Side-chain replacements in a nanobody against a nuclear transport factor 2 family protein

A surface rich in glycine and alanine offers a binder few side chains to hold, so recognition must draw on close packing and hydrogen bonds to exposed backbone. The site considered here, on a nuclear transport factor 2 family protein from Nocardioides ochotonae, combines such stretches with aromatic, polar and charged groups. All structures are computer models, and all effects on binding are predicted from them rather than measured.

Target sequence: MAVTPERIRAVVEQYVELIGRGDADEIAGLYADGASLEDPVGREPLTGREQIRKFYANLAGADISTRLFEVRICGNEAVFHFEVATRAGDASYTVAPIDLMSFDEQGRITSMRAFWSQTDMKVS

Starting nanobody: QVQLQESGGGLVQAGGSLRLSCAVSGIDADDAHVYWYRQAPGKQRELVAIIPFYEITGYADSAKGRFTISRDNTKNTVYLQMDNLKPEDTAVYYCNAFRNGKQYWGQGTQVTVSS

Predicted structure:
């Protein structure tokens, strides 16, 4: 059974909102068992919910705001562009990655690849 | 306990170079965001460079093109290579780690750039 575009969009919107709230357990809960995360693309991928939860826990310890710009959905995949503004301790920085997600039939994320690099990071 | 120890500061002529080190203990440096800050006398502390746990580095405008932050995981140490130094780079340089909502600060190392 194919996951619907409406369900995929809802998961993308939920993901962006949860990043802004910094709840690593809820973010990891969007992923399928054995899912992979490559963030940014070129880094060794993380696999499985425990590694994925730890990744988001490192991000979620900060004061984060997000804004979703655009989403495109084809089949069981989504590409979306959003902004993450982070204040971590006294440091402030902003990245607007473009993410590619794949989904299973239940609407869980099976693969996430985030496209961004140093030139995309704005340090304030 | 988490501890950060800076070293490598000193007196250097304008146009010269220095390499600062931040030795990290109590946590793995690749499991934290590590920052270099500086504070000149009478000025607010300012961010210079960041190396997040995922290794994509960032720089304040004043540091771009002249400073390079890096990490050696085998030594659990973060470096700040400072090239083409200017008198306005004179400051105390601080290493900072951010992990799980907590900040850890080193004691700082003085950098003085003479004209």
């Amino acid at each position: 059974m194919a996951v619907t575009p409406e369900r995929i969009r809802a998961v993308v919107e939920q993901y962006v909102e949860l990043i802004g709230r910094g709840d690593a357990d809820e973010i990891a809960g969007l992923y399928a068992d054995g899912a992979s995360l490559e963030d940014p693309v070129g880094r060794e991928p993380l696999t499985g919910r425990e590694q994925i939860r730890k990744f988001y826990a490192n991000l979620a310890g900060a004061d984060i705001s997000t804004r979703l710009f655009e989403v495109r959905i084809c089949g069981n995949e989504a590409v979306f562009h959003f902004e993450v503004a982070t204040r971590a301790g006294d440091a402030s920085y902003t990245v607007a990655p473009i993410d590619l997600m794949s989904f299973d039939e239940q609407g869980r994320i099976t693969s996430m690849r985030a496209f961004w690099s140093q030139t995309d990071m704005k340090v304030s | 306990q988490v501890q950060l120890q800076e070293s490598g500061g000193g007196l250097v002529q304008a146009g010269g170079s220095l390499r600062l080190s931040c030795a990290v203990s109590g946590i793995d440096a690749d499991d934290a965001h590590v920052y270099w800050y500086r504070q000149a006398p009478g000025k607010q502390r300012e961010l210079v460079a960041i190396i997040p746990f995922y290794e994509i580095t960032g720089y304040a405008d004043s540091a771009k093109g002249r400073f390079t932050i890096s990490r050696d995981n085998t030594k659990n140490t973060v470096y700040l290579q400072m090239d083409n130094l200017k008198p306005e780079d004179t400051a105390v340089y601080y290493c900072n780690a951010f992990r799980n909502g907590k900040q850890y600060w080193g004691q700082g190392t003085q950098v003085t750039v003479s004209s």

Numbering is sequential along each chain and follows no antibody scheme. Of the binder's three complementarity-determining regions (CDRs), CDR2 initially meets target P40, F55, N58, Y93, W116 and Q118, while CDR1, CDR3 and the framework gather around the target segment from A88 to A91. Each round makes one replacement in the working design, the best binder so far.

Round 1. The G58I form of the binder is predicted to grip the target less tightly. Binder G58, in CDR2, only grazes target M121 and V123, and with isoleucine the complex cannot be placed reliably. A branched side chain may lack room here, but no contacts are available to confirm this. Glycine stays.

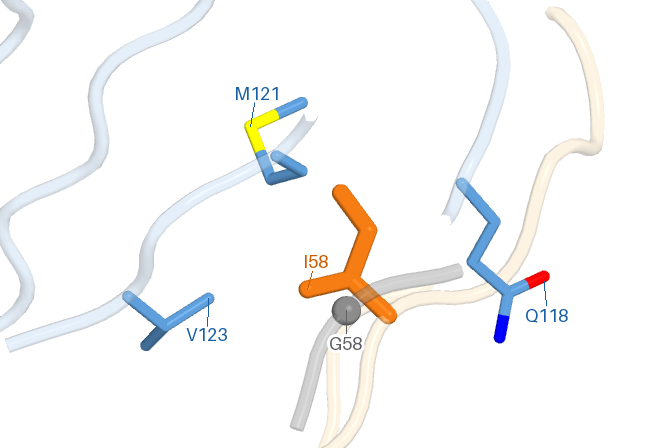
G58I is shown near target Q118, M121 and V123, with the old side chain in gray, the new one in orange and target residues in blue. Each close-up shows one of several predicted models, with close polar atoms joined by dashes; a bond that most other predictions lack is treated as absent in the text.

Round 2. The predicted effect of I50N on binding is strongly negative. Binder I50, in CDR2, rests against the ring of target Y93, whereas the asparagine variant yields no dependable arrangement. A polar amide is probably a poor substitute in this hydrophobic contact, and the replacement is discarded.

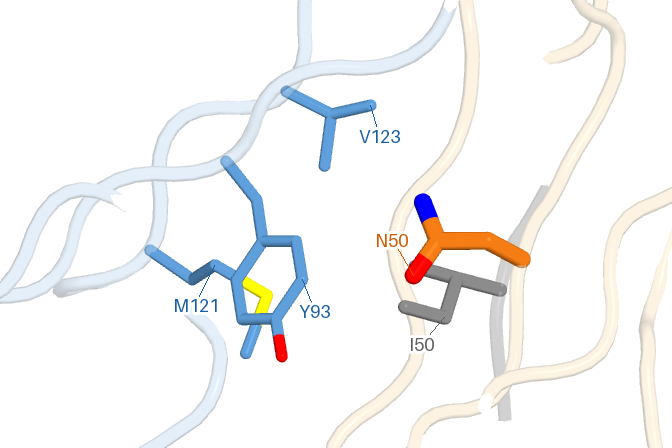
I50N is shown with target Y93, M121 and V123.

Round 3. Per the model, F53K probably lowers affinity for the target. The CDR2 phenylalanine lies against target F55 and N58, while lysine only brushes N58. Binder Y54 takes up packing on that asparagine, apparently too little to offset the lost ring or the added charge. The working design is unchanged.

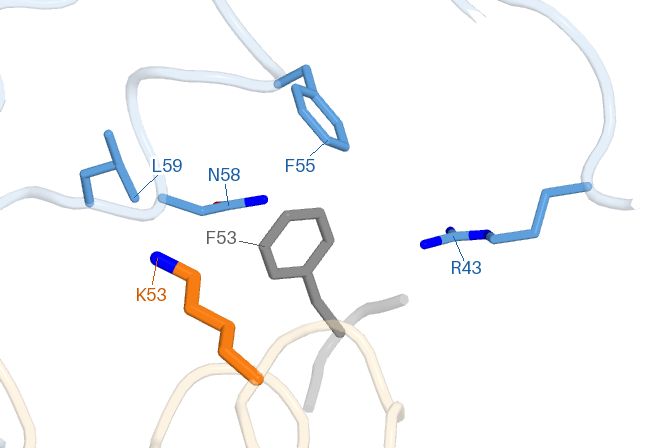
F53K is shown with target R43, F55, N58 and L59.

Round 4. The G101D form is expected to hold the target about as tightly as the working design. Both residues at this CDR3 position make only glancing contact with target G61, which suggests that the carboxylate stays in solvent. Binder I50 gains packing on target V123 without evident benefit, and aspartate is not adopted.

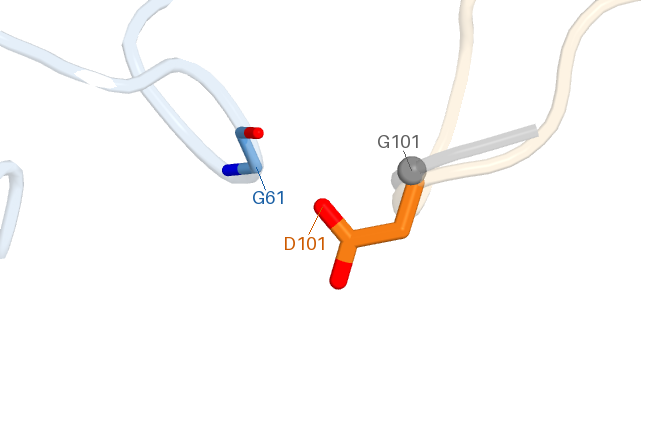
G101D is shown near target G61, with the old binder laid onto the new pose.

Round 5. The computed effect of Y54N on binding is roughly neutral. The CDR2 tyrosine packs against target W116, while asparagine scarcely reaches target R43, F55 and W116. Neighbouring binder E55 gains packing and a salt bridge with target R43, which may compensate for the missing ring. Tyrosine is retained.

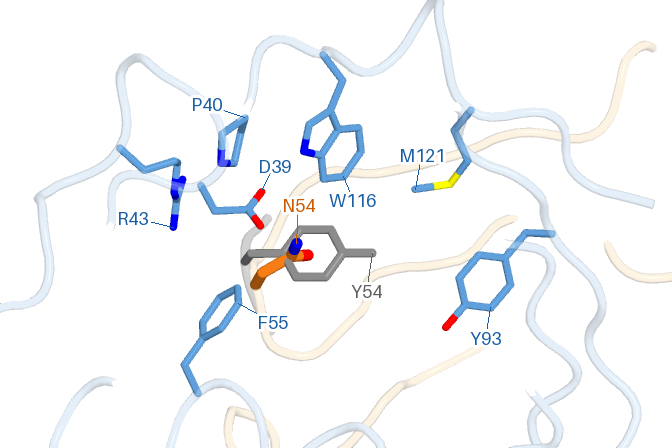
Y54N is shown among target residues including R43, F55 and W116.

Round 6. According to the model, T57Y probably leaves affinity much as it was. Both side chains hydrogen-bond from CDR2 to target Q118, and tyrosine also leans against it. Binder H33, I50 and P52 gain packing, but binder Q103 loses its hydrogen bond to the backbone of target D90. These changes may cancel, and threonine stays.

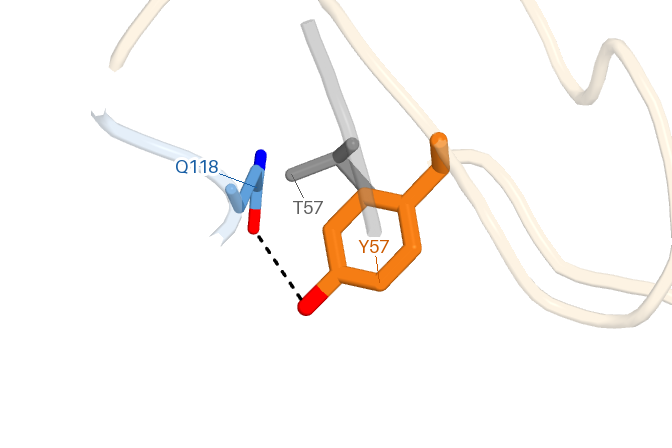
T57Y is shown beside target Q118.

Round 7. The P52L form is predicted to grip the target far more tightly. Proline at this CDR2 position has no stable target contact, whereas leucine packs against target Y93. Binder H33 gains a hydrogen bond to the same tyrosine, and binder I50 and Y54 reach target V123 and L46, respectively, although binder I56 leaves target P40. The longer aliphatic side chain plausibly fills space beside the ring, and removing proline may also let the loop adjust. This variant becomes the working design.

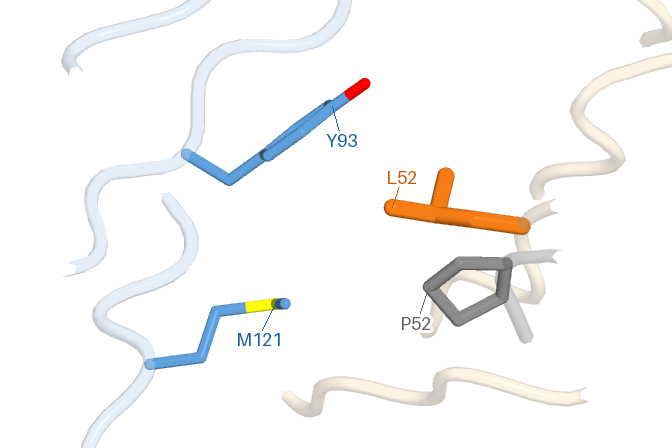
P52L is shown with target Y93 and M121.

Round 8. The modelled effect of Y54Q on binding is negative. Binder Y54 now lies against target L46 and F55 and makes a backbone hydrogen bond with target R43; glutamine preserves only the F55 contact. Gains elsewhere, including a salt bridge from binder E55 to target R43, come with lost packing at binder I50 and Y59. Since asparagine was tolerated earlier, the ring may matter more once L52 is present. Tyrosine stays.

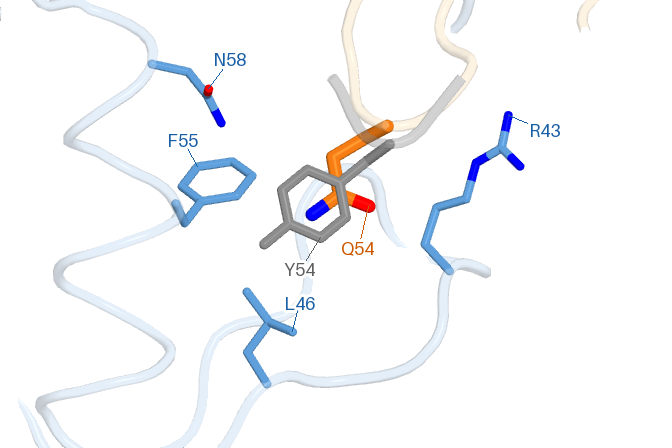
Y54Q is shown with target R43, L46, F55 and N58.

Round 9. Per the model, Y59S probably reduces affinity. The CDR2 tyrosine rests on target Q118, while serine merely skims target V123. The short side chain seems unable to cover the same surface, even though binder I56 regains target P40. The replacement is set aside.

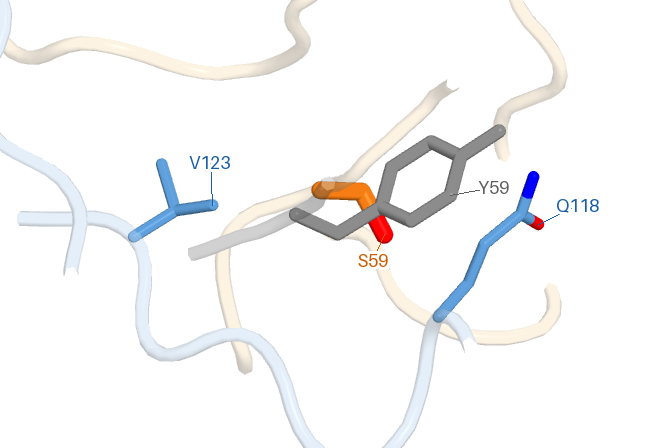
Y59S is shown with target Q118 and V123.

Round 10. The G101K form is predicted to bind about as tightly as the working design. Glycine lightly touches target A60 and G61; lysine packs on G61, but binder F98 loses contact with target A62. With both charges tolerated, this position appears peripheral. Glycine is kept.

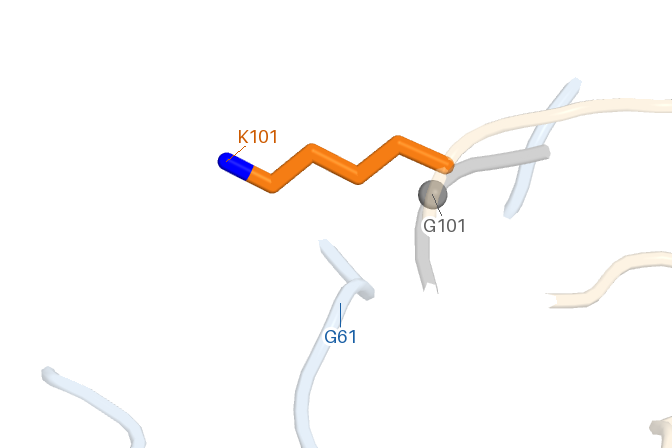
G101K is shown beside target G61.

Round 11. The expected effect of N100Y on binding is negative. The CDR3 asparagine just reaches target A60 and G61, whereas tyrosine settles against target A57 and N58, and binder G101 forms a backbone-to-backbone hydrogen bond with target A60. However, binder H33 loses its bond to target Y93, and binder I50 and Y54 lose packing on target M121 and L46, respectively. The new contacts seem to displace more useful ones, and asparagine stays.

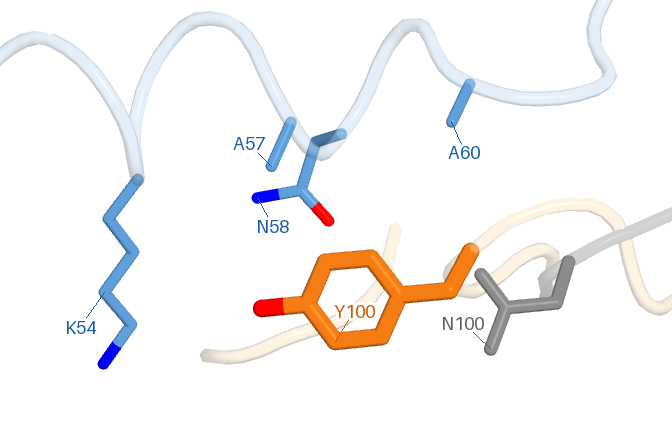
N100Y is shown with target K54, A57, N58 and A60.

Round 12. In the model, Q103R probably lowers affinity by a large margin. The CDR3 glutamine lies on target G89, and arginine extends that contact to A88. Although some packing is gained elsewhere, binder H33 loses hydrogen bonds to target Y93 and the N58 backbone, and binder Y35 shifts from target A91 to A88. The longer side chain may push CDR1 out of register. It is not carried forward.

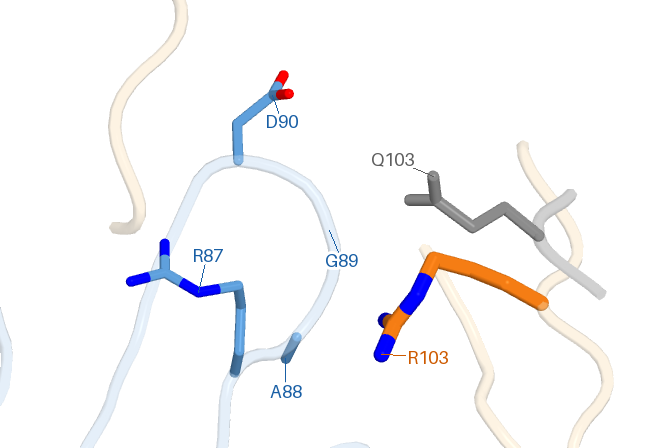
Q103R is shown with target R87, A88, G89 and D90.

Round 13. The Q103Y form is predicted to grip the target far less tightly. Tyrosine trades glutamine's contact with target G89 for one with A88. Binder F53 gains target F55, but the losses at binder H33, I50 and Y54 seen in round 11 recur. As with arginine, added bulk appears to disturb the wider interface, and glutamine remains.

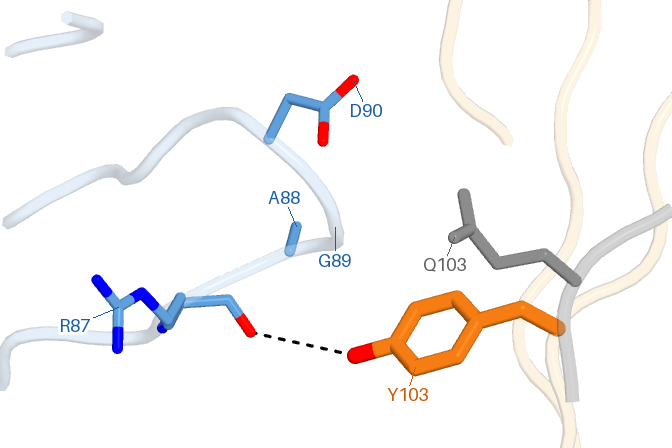
Q103Y is shown with target R87, A88, G89 and D90.

Round 14. The computed effect of F53S on binding is about neutral. Phenylalanine now packs only on target N58, and serine hydrogen-bonds to it instead. Binder H33 and Y54 also close in on that asparagine, giving up their respective links to target Y93 and L46. Binder Y35 forms its own hydrogen bond to target Y93, which may explain why losing the one from H33 is tolerated here. The working design is unchanged.

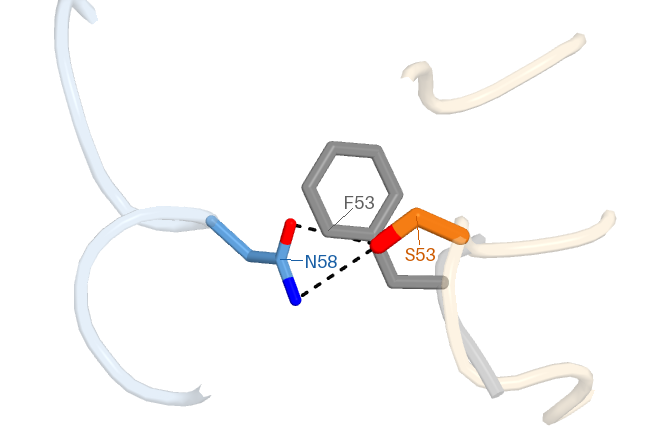
F53S is shown beside target N58.

Round 15. Per the model, Y35K probably weakens binding. The CDR1 tyrosine spans target A91 and Y93; lysine keeps A91 and bonds to the backbone of target A88, but no longer covers Y93. Binder I50 also loses target M121 and V123, and binder T57 its hydrogen bond to target Q118. A flexible, charged chain apparently cannot replace the ring's broad face, and tyrosine stays.

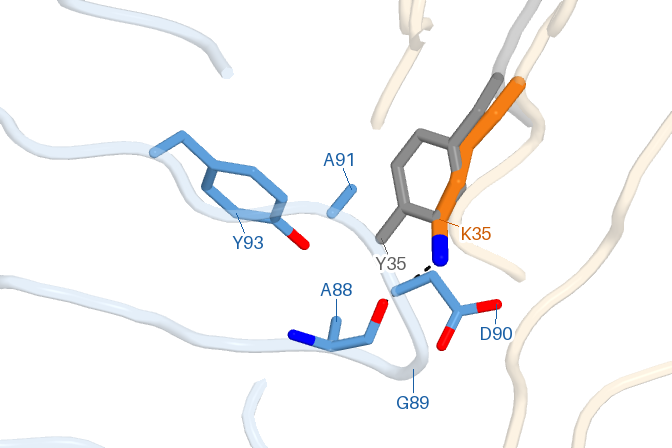
Y35K is shown with target A88, G89, D90, A91 and Y93.

Round 16. The F53P form is predicted to grip the target more tightly. Proline rests on target N58 as phenylalanine does, and binder I50 loses packing on target M121, so the contacts do not explain the gain. Proline restricts the backbone and may steady a favourable CDR2 shape. The replacement joins the working design.

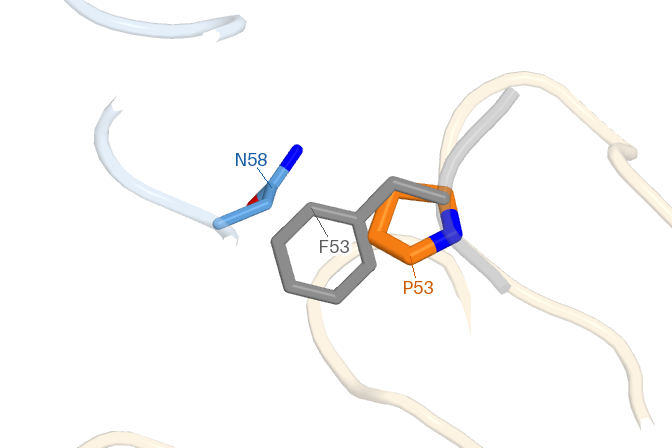
F53P is shown beside target N58.

The best design overall carries P52L and F53P. Its interface is modelled with confidence, and it is predicted to bind far better than the starting nanobody.

Final sequence: QVQLQESGGGLVQAGGSLRLSCAVSGIDADDAHVYWYRQAPGKQRELVAIILPYEITGYADSAKGRFTISRDNTKNTVYLQMDNLKPEDTAVYYCNAFRNGKQYWGQGTQVTVSS

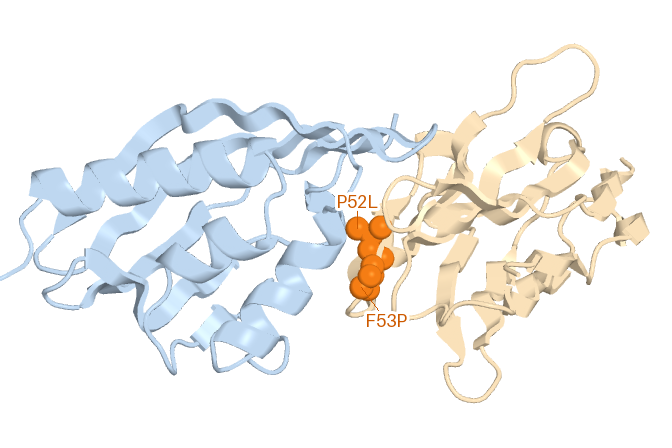
The whole final complex is shown with the target in pale blue, the binder in pale orange and the side chains changed by P52L and F53P as orange spheres.

The predictions favor a binder that surrounds target Y93, with aliphatic side chains at binder positions 50 and 52, an aromatic ring at 35 and a hydrogen-bond partner such as H33. With L52 present, they favor proline at 53 against target N58, tyrosine at 54 against target R43, L46 and F55, and tyrosine at 59 against target Q118. Binder Y37, L47 and F98 cover the target segment from A88 to A91, binder R45 forms a salt bridge with target D90, and binder I56 meets target W116, although no replacement tests these positions.

The predictions argue most strongly against a polar residue such as asparagine at binder position 50 and against side chains bulkier than glutamine at 103. They also disfavor lysine at 35 or 53, isoleucine at 58 and tyrosine at 100, while 101 accepts either charge without benefit. On this surface, an added contact is unlikely to improve predicted binding if it comes at the expense of those around target Y93.